A Nanobody on a KTSC Domain: Side Chains at the Interface

The target is a KTSC domain-containing protein from Negativicutes; the sequence shown may be one domain of a longer protein. The binder is a nanobody, a single antibody domain that meets its target mainly through loops called CDRs. Residues are numbered sequentially along each chain as shown, not by an antibody scheme.

Target sequence: MELIKVTSSNVAAIGYENGIIEVHFHNGWAYQYPNCNQKIFNDFLNAPSKGQFVHQVLKGHNEVRIL

Starting design: QVQLVESGGGPVEAGGSLRLSCAASGRTSSNLVMAWFRQAPGKEREFLSVLLWSIDLASIADSVKGRFTMSRDPAKITVYLQMNGLKPEDTAVYYCAARRYTFRPTNLVSPGGYDWGQGTQVTVSS

Predicted starting complex, target first:
Amino acid sequence: MELIKVTSSNVAAIGYENGIIEVHFHNGWAYQYPNCNQKIFNDFLNAPSKGQFVHQVLKGHNEVRIL
Amino acid sequence: QVQLVESGGGPVEAGGSLRLSCAASGRTSSNLVMAWFRQAPGKEREFLSVLLWSIDLASIADSVKGRFTMSRDPAKITVYLQMNGLKPEDTAVYYCAARRYTFRPTNLVSPGGYDWGQGTQVTVSS
């Protein structure tokens, strides 16, 4: 998985591989969000607020905390 | 296999500071993960911090957040653990650990899957 640093108050880095979006937050926590696709990730990359996108779009994807 | 050598441990008074170093050698990859754990006598290894090498992103355990920080020297394959405000309860053997990052759900705070250094003793006196 390739992680990309982003400019966001809450989100430090994001990545996508094989239907899973991974998000690293500035507080040191990280989650994987399964049941995603490339279109959702492209929307995430372009979202004006990465934090709001996580809350509004990604939350509820049976996410797993990895950090 | 990655070989890991910790240094910088020793005795220190409560409230003091230490900086631990860990040099990695051998086969490394772009998805290198380096971490610090500690183990006090009679306890399990406790996760302290992790650094994702390729993007220089560190995560610190809540129990030591604000006191401990993790960093790297990009010119060497070396990570550091800066420990401030040390307390007697921080007395432990401190281990450097390394693994490859995989895309499957991976619990990076669990000891499984890491290669380990020999450890360095930190002893905090009151």

In the starting model, CDR2 and CDR3 of the binder do most of the work. From CDR2, Val50 rests on target Leu67, Ile55 lies against target Leu3 and Lys5 and hydrogen-bonds to Lys5 through its backbone, and Leu57 sits against target Ala12 and His24. The side chain of binder Ser59 hydrogen-bonds to the backbone of target Gly28, and that of framework Lys65 to the backbone of target Asn27. From CDR3, Tyr101 hydrogen-bonds to target Glu22, Phe103 covers target Met1, Glu17 and Asn18, and Leu108 pairs backbone to backbone with target Ile66 while its side chain, like that of Val109, meets target Leu67.

All structures here are models, and whether a change helps or hurts binding is likewise a computed prediction that no experiment has confirmed. Each variant is built on the parent, meaning the best design so far, and becomes the new parent only if it is predicted to bind better.

1. The first variant places phenylalanine in place of Leu52, in CDR2 of the binder. The substitution is computed to be favorable by a plain margin, and it is carried forward. Leu52 only grazes target Leu3 and His24, whereas Phe52 lies firmly against both and also reaches target Leu67. The larger aromatic surface probably suits this mostly nonpolar patch. Nearby, framework Phe47 gains contact with Leu67, while Leu57 gives up its contact with Ala12.

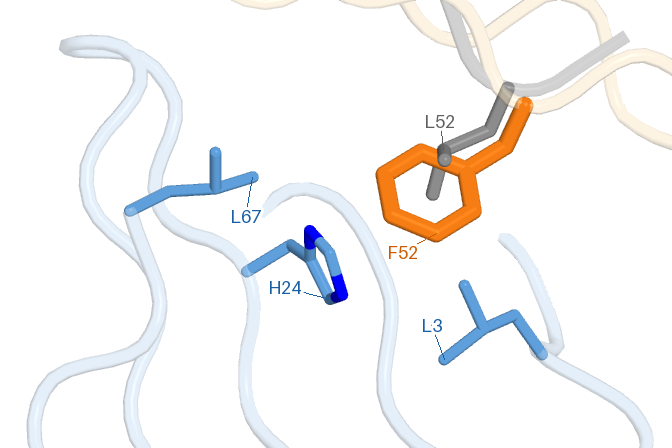
Binder Leu52 (gray) replaced by phenylalanine (orange), with target residues Leu3, His24 and Leu67 in blue. Each close-up shows one of several predicted models, with close polar atoms joined by dashes; the discussion ignores those that don't recur across predictions.

2. Alanine in place of Phe52 tests the same CDR2 position with a very small side chain. It is computed to be strongly unfavorable, and the parent is kept. Phe52 touches target Leu3, His24 and Leu67; the variant's own placement is too uncertain to compare contact by contact. Alanine is simply too short to cover the same area, which may account for the loss.

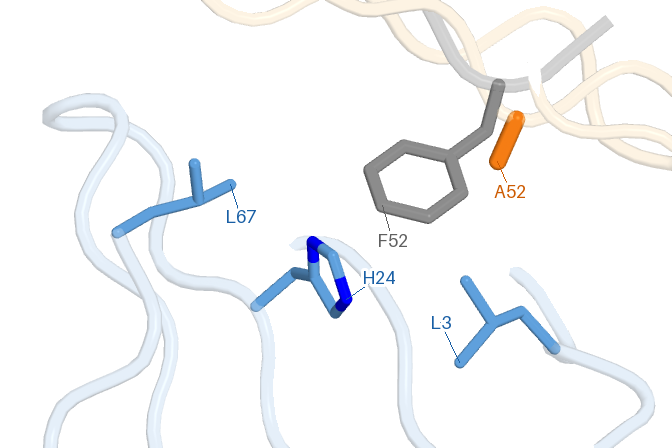
Alanine in place of binder Phe52, beside target Leu3, His24 and Leu67.

3. Two substitutions come together here: aspartate in place of Phe52 in CDR2, and phenylalanine in place of Tyr101 in CDR3. The pair is computed to be highly unfavorable, and the parent stands. In the parent, Phe52 covers target Leu3, His24 and Leu67, while Tyr101 touches target Met1 and Glu22 and hydrogen-bonds to Glu22 and Gln32. The model does not place the variant reliably. A charged group facing nonpolar residues and a lost hydroxyl are both plausible causes, but their shares cannot be separated.

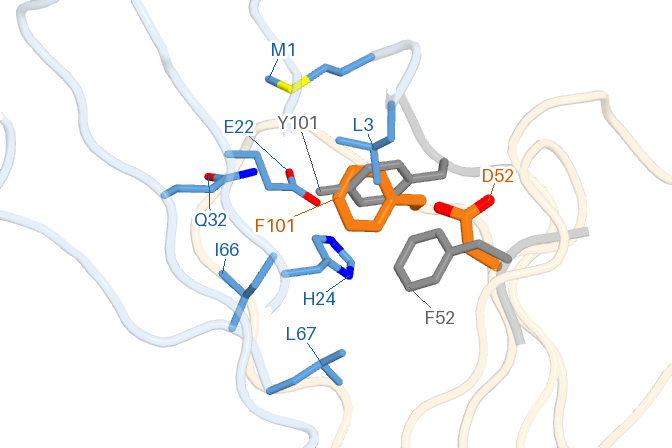
Aspartate in place of binder Phe52 and phenylalanine in place of binder Tyr101, with target Met1, Leu3, Glu22, His24, Gln32, Ile66 and Leu67.

4. Leucine in place of Arg104, in CDR3, exchanges a long charged side chain for a nonpolar one. The effect is computed to be neutral, so the parent is unchanged. Arg104 hydrogen-bonds to target Gln32 through its backbone, not its side chain. In the variant that bond is absent, and Leu104 makes only glancing contact with target Ile20 and Gln32. The arginine side chain therefore seems to contribute little here.

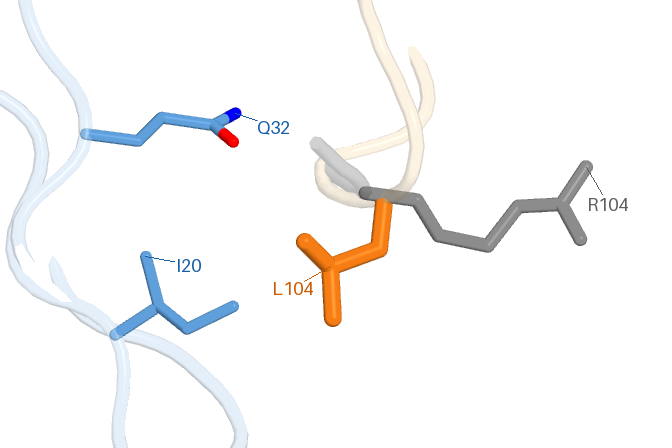
Leucine in place of binder Arg104, near target Ile20 and Gln32.

5. Histidine in place of Tyr101 alters the CDR3 residue that faces target Glu22. This variant is computed to be favorable, again by a plain margin, and becomes the parent. Tyr101 touches Met1 and Glu22 and hydrogen-bonds to Glu22 and Gln32; His101 keeps the contact and hydrogen bond to Glu22 but loses the others. Binder Pro105 also draws away from target Ile20. The gain comes despite fewer contacts, perhaps because histidine can carry a positive charge that complements the glutamate.

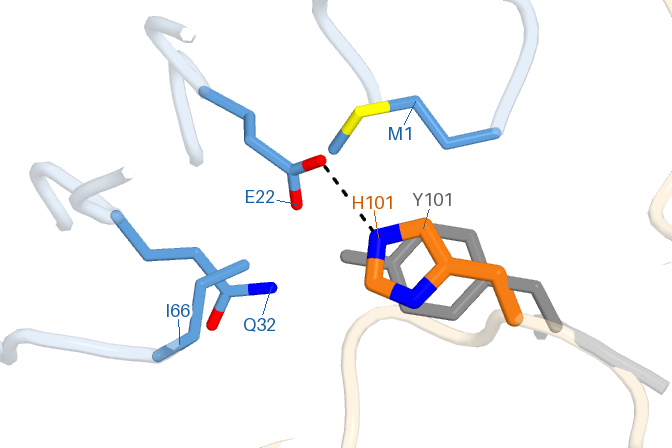
Histidine in place of binder Tyr101, with target Met1, Glu22, Gln32 and Ile66.

6. Two CDR3 substitutions are made at once: tryptophan in place of Phe103 and serine in place of Asn107. Together they are computed to be favorable, to a plain degree, and both are carried forward. Phe103 lies against target Met1, Tyr16, Glu17 and Ile20; Trp103 keeps Glu17 and Ile20, and exchanges Met1 and Tyr16 for Asn18. Residue 107 grazes target Ile66 both before and after. The larger contact change is at 103, but nothing here isolates either substitution, so the credit stays shared.

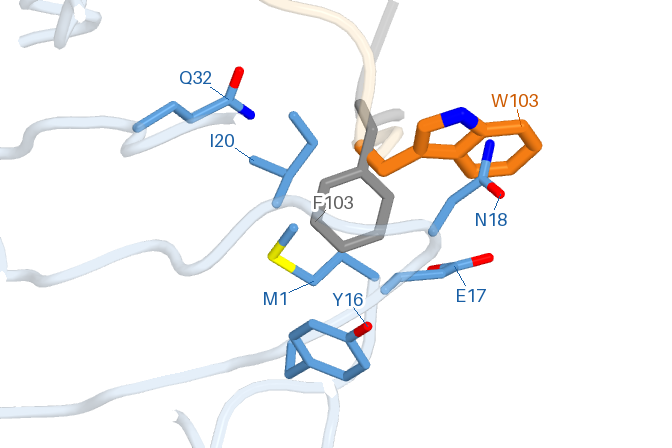
Tryptophan in place of binder Phe103, with target Met1, Tyr16, Glu17, Asn18, Ile20 and Gln32.

7. Lysine in place of Leu108 brings a positive charge into CDR3. It is computed to be strongly unfavorable, and the parent remains. The backbone pairing with target Ile66 survives, and Lys108 touches both Ile66 and Leu67, where Leu108 touches Leu67 alone. The penalty is thus not a matter of lost contact at this position; more likely, a charged group is poorly suited to nonpolar neighbors. Elsewhere, His101 loses a backbone pairing with target Met1, and Trp103 shifts from Asn18 toward Gly15, Tyr16 and Glu22.

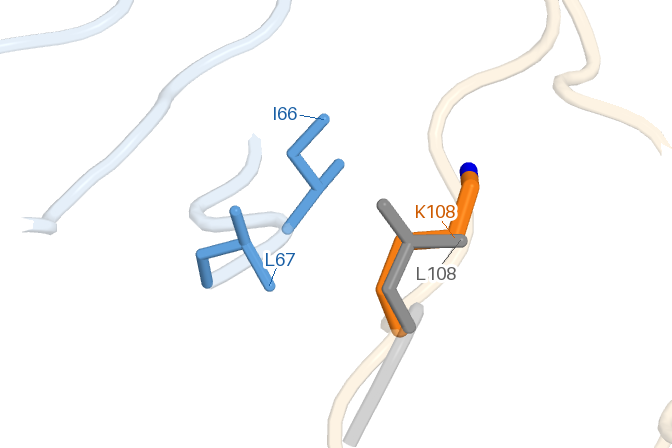
Lysine in place of binder Leu108, against target Ile66 and Leu67.

8. Isoleucine in place of Ser107 is combined with lysine in place of Leu108. The double variant is computed to be highly unfavorable, and the parent is retained. Ile107 adds only a slight touch on target Arg65 to the one on Ile66. Lys108 keeps its backbone pairing with Ile66 but loses the side-chain contact with Leu67. Since Lys108 alone is already predicted to be very costly, it may explain the result, leaving the effect of isoleucine unknown.

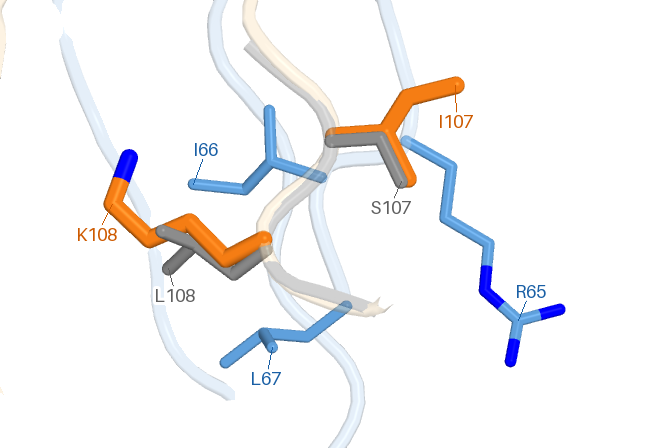
Isoleucine in place of binder Ser107 and lysine in place of binder Leu108, with target Arg65, Ile66 and Leu67.

9. Lysine in place of Leu108 now appears with glutamate in place of Val109, its neighbor in CDR3. The pair is computed to be strongly unfavorable, and the parent does not change. Leu108 and Val109 both rest against target Leu67 in the parent, but the variant has no dependable modelled position. Two charges beside a nonpolar residue are a likely burden. Lysine alone is enough to predict a large loss, so glutamate cannot be judged separately.

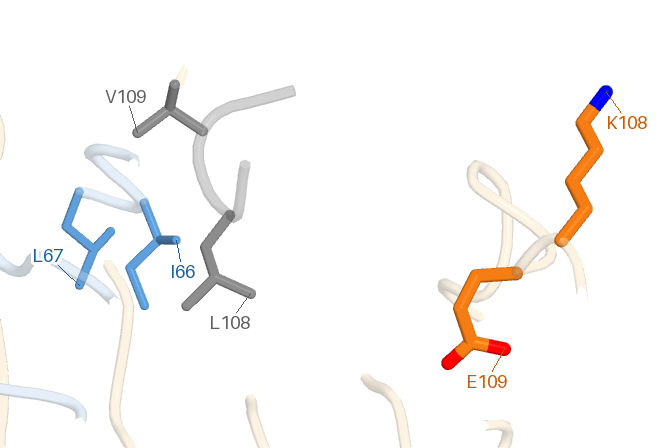
Lysine in place of binder Leu108 and glutamate in place of binder Val109, laid onto the earlier design's pose, with target Ile66 and Leu67.

10. Tryptophan in place of Phe52 puts a larger aromatic ring in CDR2. The substitution is computed to be highly unfavorable, and the parent is kept. Trp52 still lies against target Leu3, His24 and Leu67, exactly the set that Phe52 meets. New hydrogen bonds even appear, from binder Ser30 to target Glu2 and from the Asp56 backbone to target Lys5, while His101 loses its backbone pairing with Met1. The contact list does not settle the matter; the extra bulk may simply fit poorly.

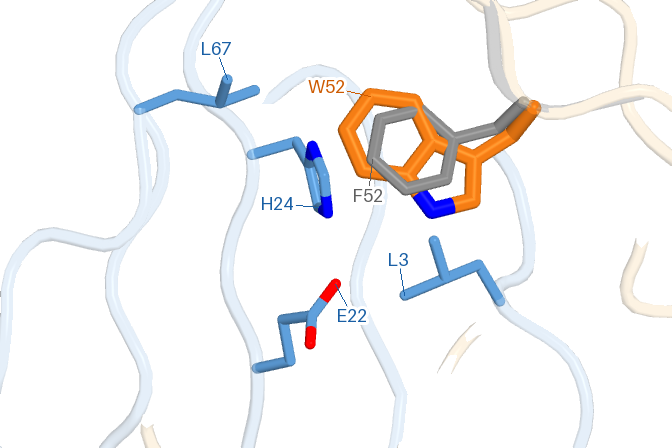
Tryptophan in place of binder Phe52, with target Leu3, Glu22, His24 and Leu67.

11. Histidine in place of Leu57 swaps a nonpolar CDR2 side chain for a polar ring. This is computed to be strongly unfavorable, and the parent stays in place. Both residues touch target His24, so the listed contacts do not explain the size of the loss. One modest inference is that a greasy side chain is better suited to this spot than a polar one.

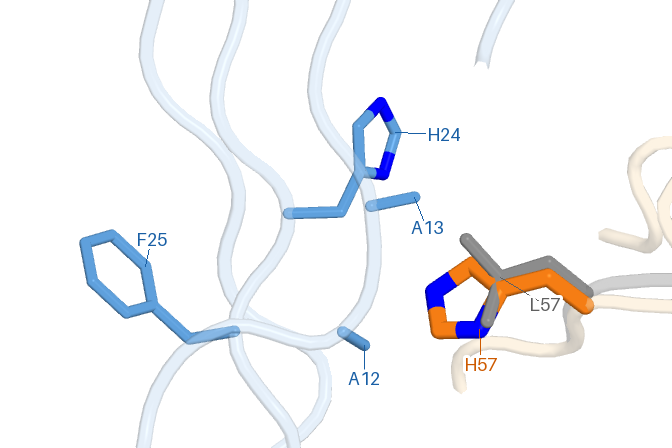
Histidine in place of binder Leu57, with target Ala12, Ala13, His24 and Phe25.

12. Histidine in place of Phe52 keeps a ring in CDR2 but makes it smaller and more polar. The variant is computed to be highly unfavorable and is not carried forward. His52 retains contact with target Leu3 but loses His24 and Leu67. The hydrogen bonds from Ser30 to Glu2 and from the Asp56 backbone to Lys5 form here too, yet do not rescue the prediction. Lost nonpolar coverage is the likeliest reason.

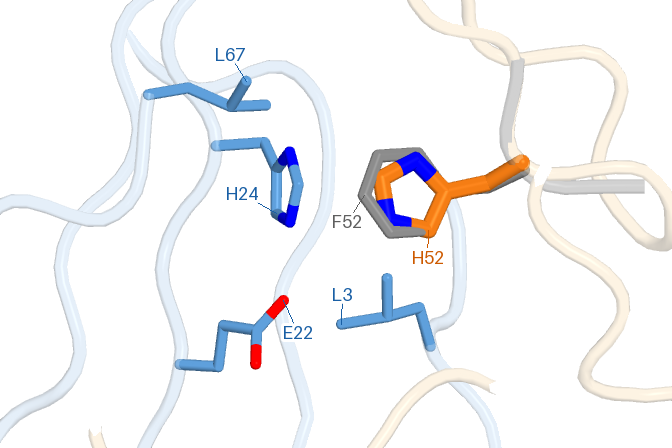
Histidine in place of binder Phe52, with target Leu3, Glu22, His24 and Leu67.

13. Tyrosine in place of Leu108 offers CDR3 a large aromatic side chain. Its effect is computed to be neutral, and the parent is left as it was. Tyr108 preserves the backbone pairing with target Ile66 and touches both Ile66 and Leu67. The ring is largely nonpolar, which may be why it is tolerated. His101 again loses its backbone pairing with Met1, and Trp103 again leaves Asn18, so these shifts need not be costly in themselves.

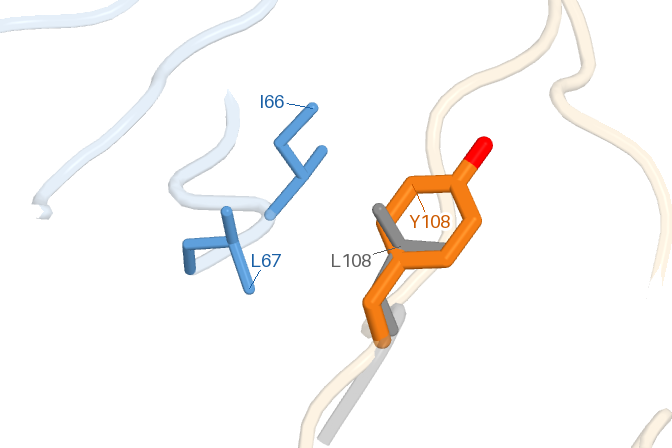
Tyrosine in place of binder Leu108, against target Ile66 and Leu67.

14. Lysine in place of Arg104 retains the positive charge in CDR3 on a different side chain. The change is computed to be neutral, and the parent is unaltered. In this parent Arg104 only brushes target Gln32, and Lys104 does the same. With so little contact on either side, a small effect is unsurprising.

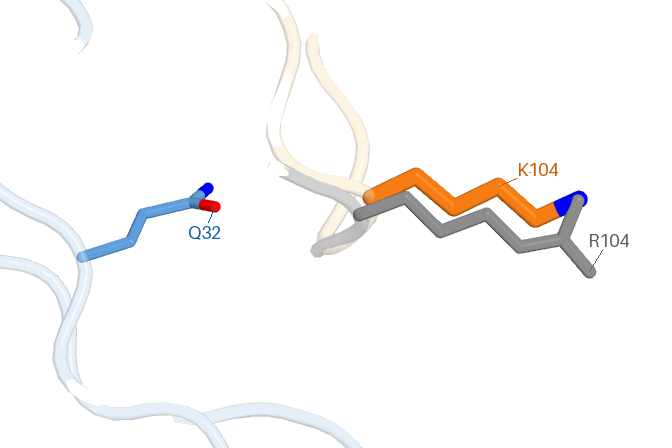
Lysine in place of binder Arg104, beside target Gln32.

15. Glutamine in place of Leu108 is polar but uncharged. It is computed to be strongly unfavorable, and the parent persists. Gln108 keeps the backbone pairing with target Ile66 and touches Ile66 and Leu67, the same local contacts that Tyr108 makes. What differs is polarity: an amide group is probably a poor partner for these nonpolar side chains.

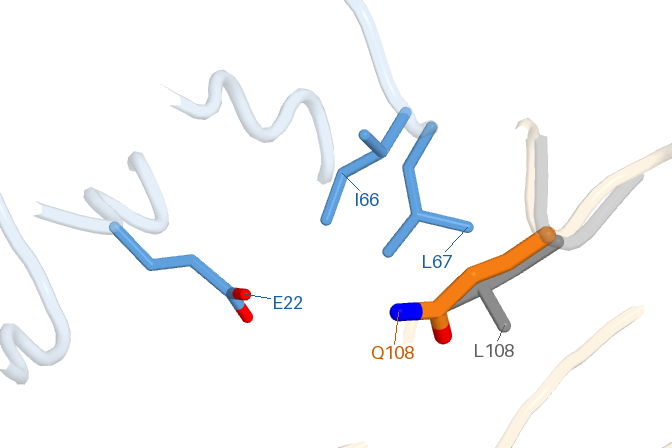
Glutamine in place of binder Leu108, with target Glu22, Ile66 and Leu67.

16. Aspartate in place of Ser59 introduces a negative charge in CDR2. The substitution is computed to be highly unfavorable, and the parent is retained. Ser59 uses its side chain to hydrogen-bond to the backbone of target Gly28. Asp59 still touches Gly28, and Leu67 as well, but that hydrogen bond is gone. Its loss is the most evident reason for the outcome.

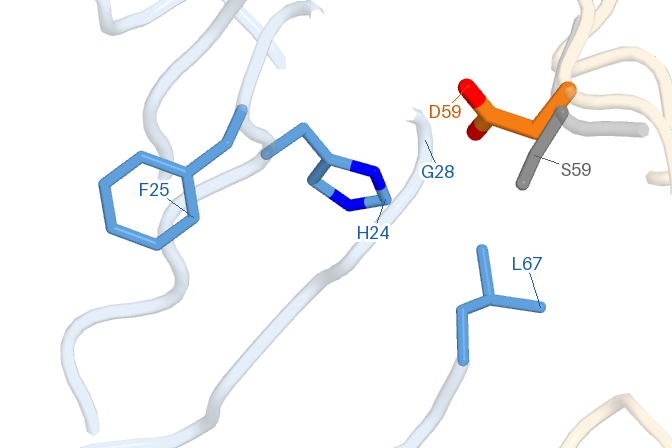
Aspartate in place of binder Ser59, with target His24, Phe25, Gly28 and Leu67.

17. Tyrosine in place of His101 is joined by valine in place of Thr106, both in CDR3. The pair is computed to be strongly unfavorable, and the parent holds. Tyr101 touches target Met1 and Glu22 and hydrogen-bonds to Glu22 and Gln32, but the backbone pairing with Met1 disappears. Val106 keeps a faint contact with Ile66 and loses the one with Gln32. More side-chain contacts at 101 do not bring a better prediction, and this variant alone cannot say which substitution is responsible.

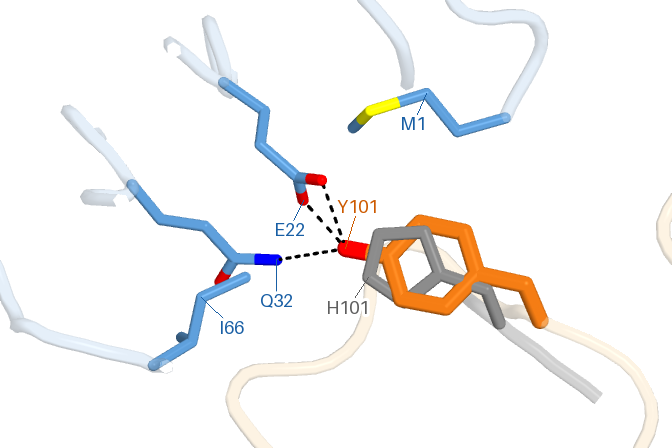
Tyrosine in place of binder His101, with target Met1, Glu22, Gln32 and Ile66.

18. Tyrosine in place of His101 is then made alone. It is computed to be highly unfavorable, and the parent is kept. Tyr101 still touches and hydrogen-bonds to target Glu22, but the backbone pairing with Met1 is lost and Trp103 leaves Asn18. The neutral tyrosine cannot offer the positive charge available to histidine, which may matter beside Glu22. This substitution alone predicts a large loss, so the role of Val106 in the previous variant remains open.

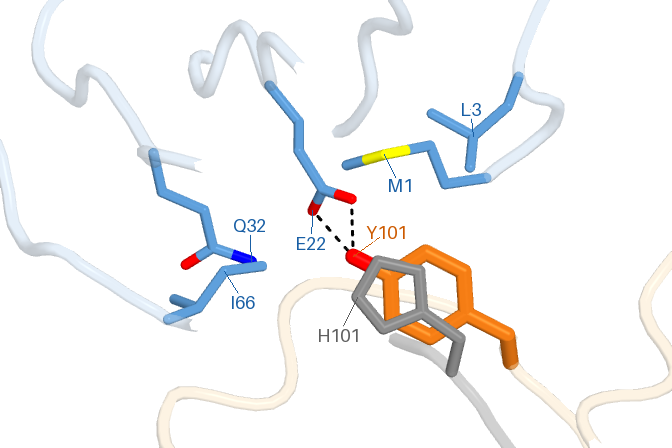
Tyrosine in place of binder His101, shown alone, with target Met1, Leu3, Glu22, Gln32 and Ile66.

19. Phenylalanine in place of Ile55 and threonine in place of Asp56 change two adjacent CDR2 residues. Together they are computed to be strongly unfavorable, and the parent stands. Ile55 lies against target Leu3 and Lys5 and hydrogen-bonds to Lys5 through its backbone; Asp56 only skims Lys5. The variant's position is not modelled with confidence, so the contacts give no explanation, and the two substitutions cannot be told apart.

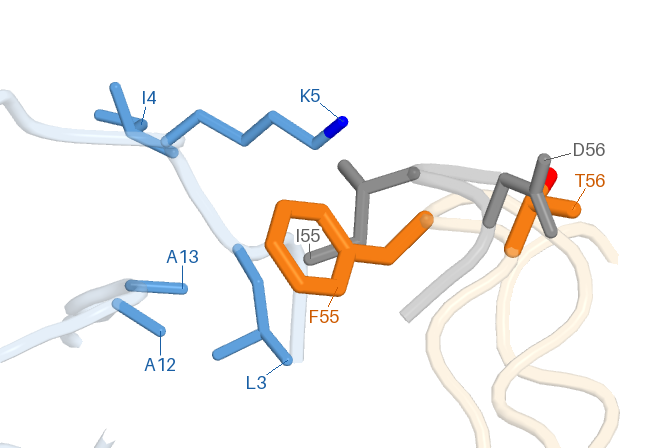
Phenylalanine in place of binder Ile55 and threonine in place of binder Asp56, with target Leu3, Ile4, Lys5, Ala12 and Ala13.

The best design overall is the parent that emerges from the sixth variant. It carries Phe52, His101, Trp103 and Ser107, and is predicted to bind far better than the starting design. Its modelled interface is held with moderate confidence.

Final design: QVQLVESGGGPVEAGGSLRLSCAASGRTSSNLVMAWFRQAPGKEREFLSVLFWSIDLASIADSVKGRFTMSRDPAKITVYLQMNGLKPEDTAVYYCAARRHTWRPTSLVSPGGYDWGQGTQVTVSS

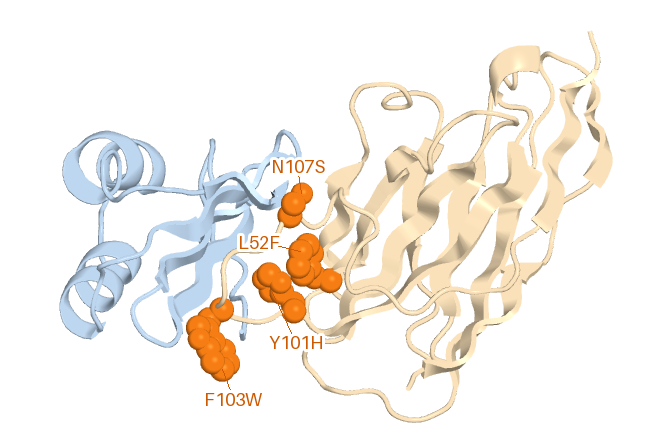
The whole final complex, with the target in pale blue, the binder in pale orange, and the side chains that differ from the start as orange spheres.

What this target wants from a binder

The predictions favor a nonpolar CDR2 surface against target Leu3, His24 and Leu67. Position 52 is the most exacting: phenylalanine is preferred over leucine, while alanine, histidine and tryptophan are each predicted to cost a great deal. Aspartate also fares badly there, though only in company with a second change. At position 57, leucine is favored over histidine. At position 59, a small serine that can hydrogen-bond to the backbone of Gly28 is favored over aspartate.

In CDR3, position 101 faces the acidic Glu22, and histidine is favored over tyrosine in both directions of the exchange. Position 108 lies beside Ile66 and Leu67 and calls for a largely nonpolar side chain: leucine and tyrosine are predicted to be equivalent, whereas lysine and glutamine are strongly disfavored even when their contacts look intact. Tryptophan at 103 and serine at 107 are favored as a pair, with their separate contributions unknown. Position 104 is tolerant, accepting arginine, lysine or leucine.

The predictions advise against charged or polar groups facing Leu67 and its nonpolar neighbors, and against excess bulk at position 52. Changing Ile55 and Asp56 together is also disfavored, though which one matters is unresolved. A final caution concerns method of reading: the number of contacts is a poor guide by itself, since several variants keep or gain contacts and are still predicted to bind much less well. The character of the side chain, and how well it matches its neighbors, appears to matter more.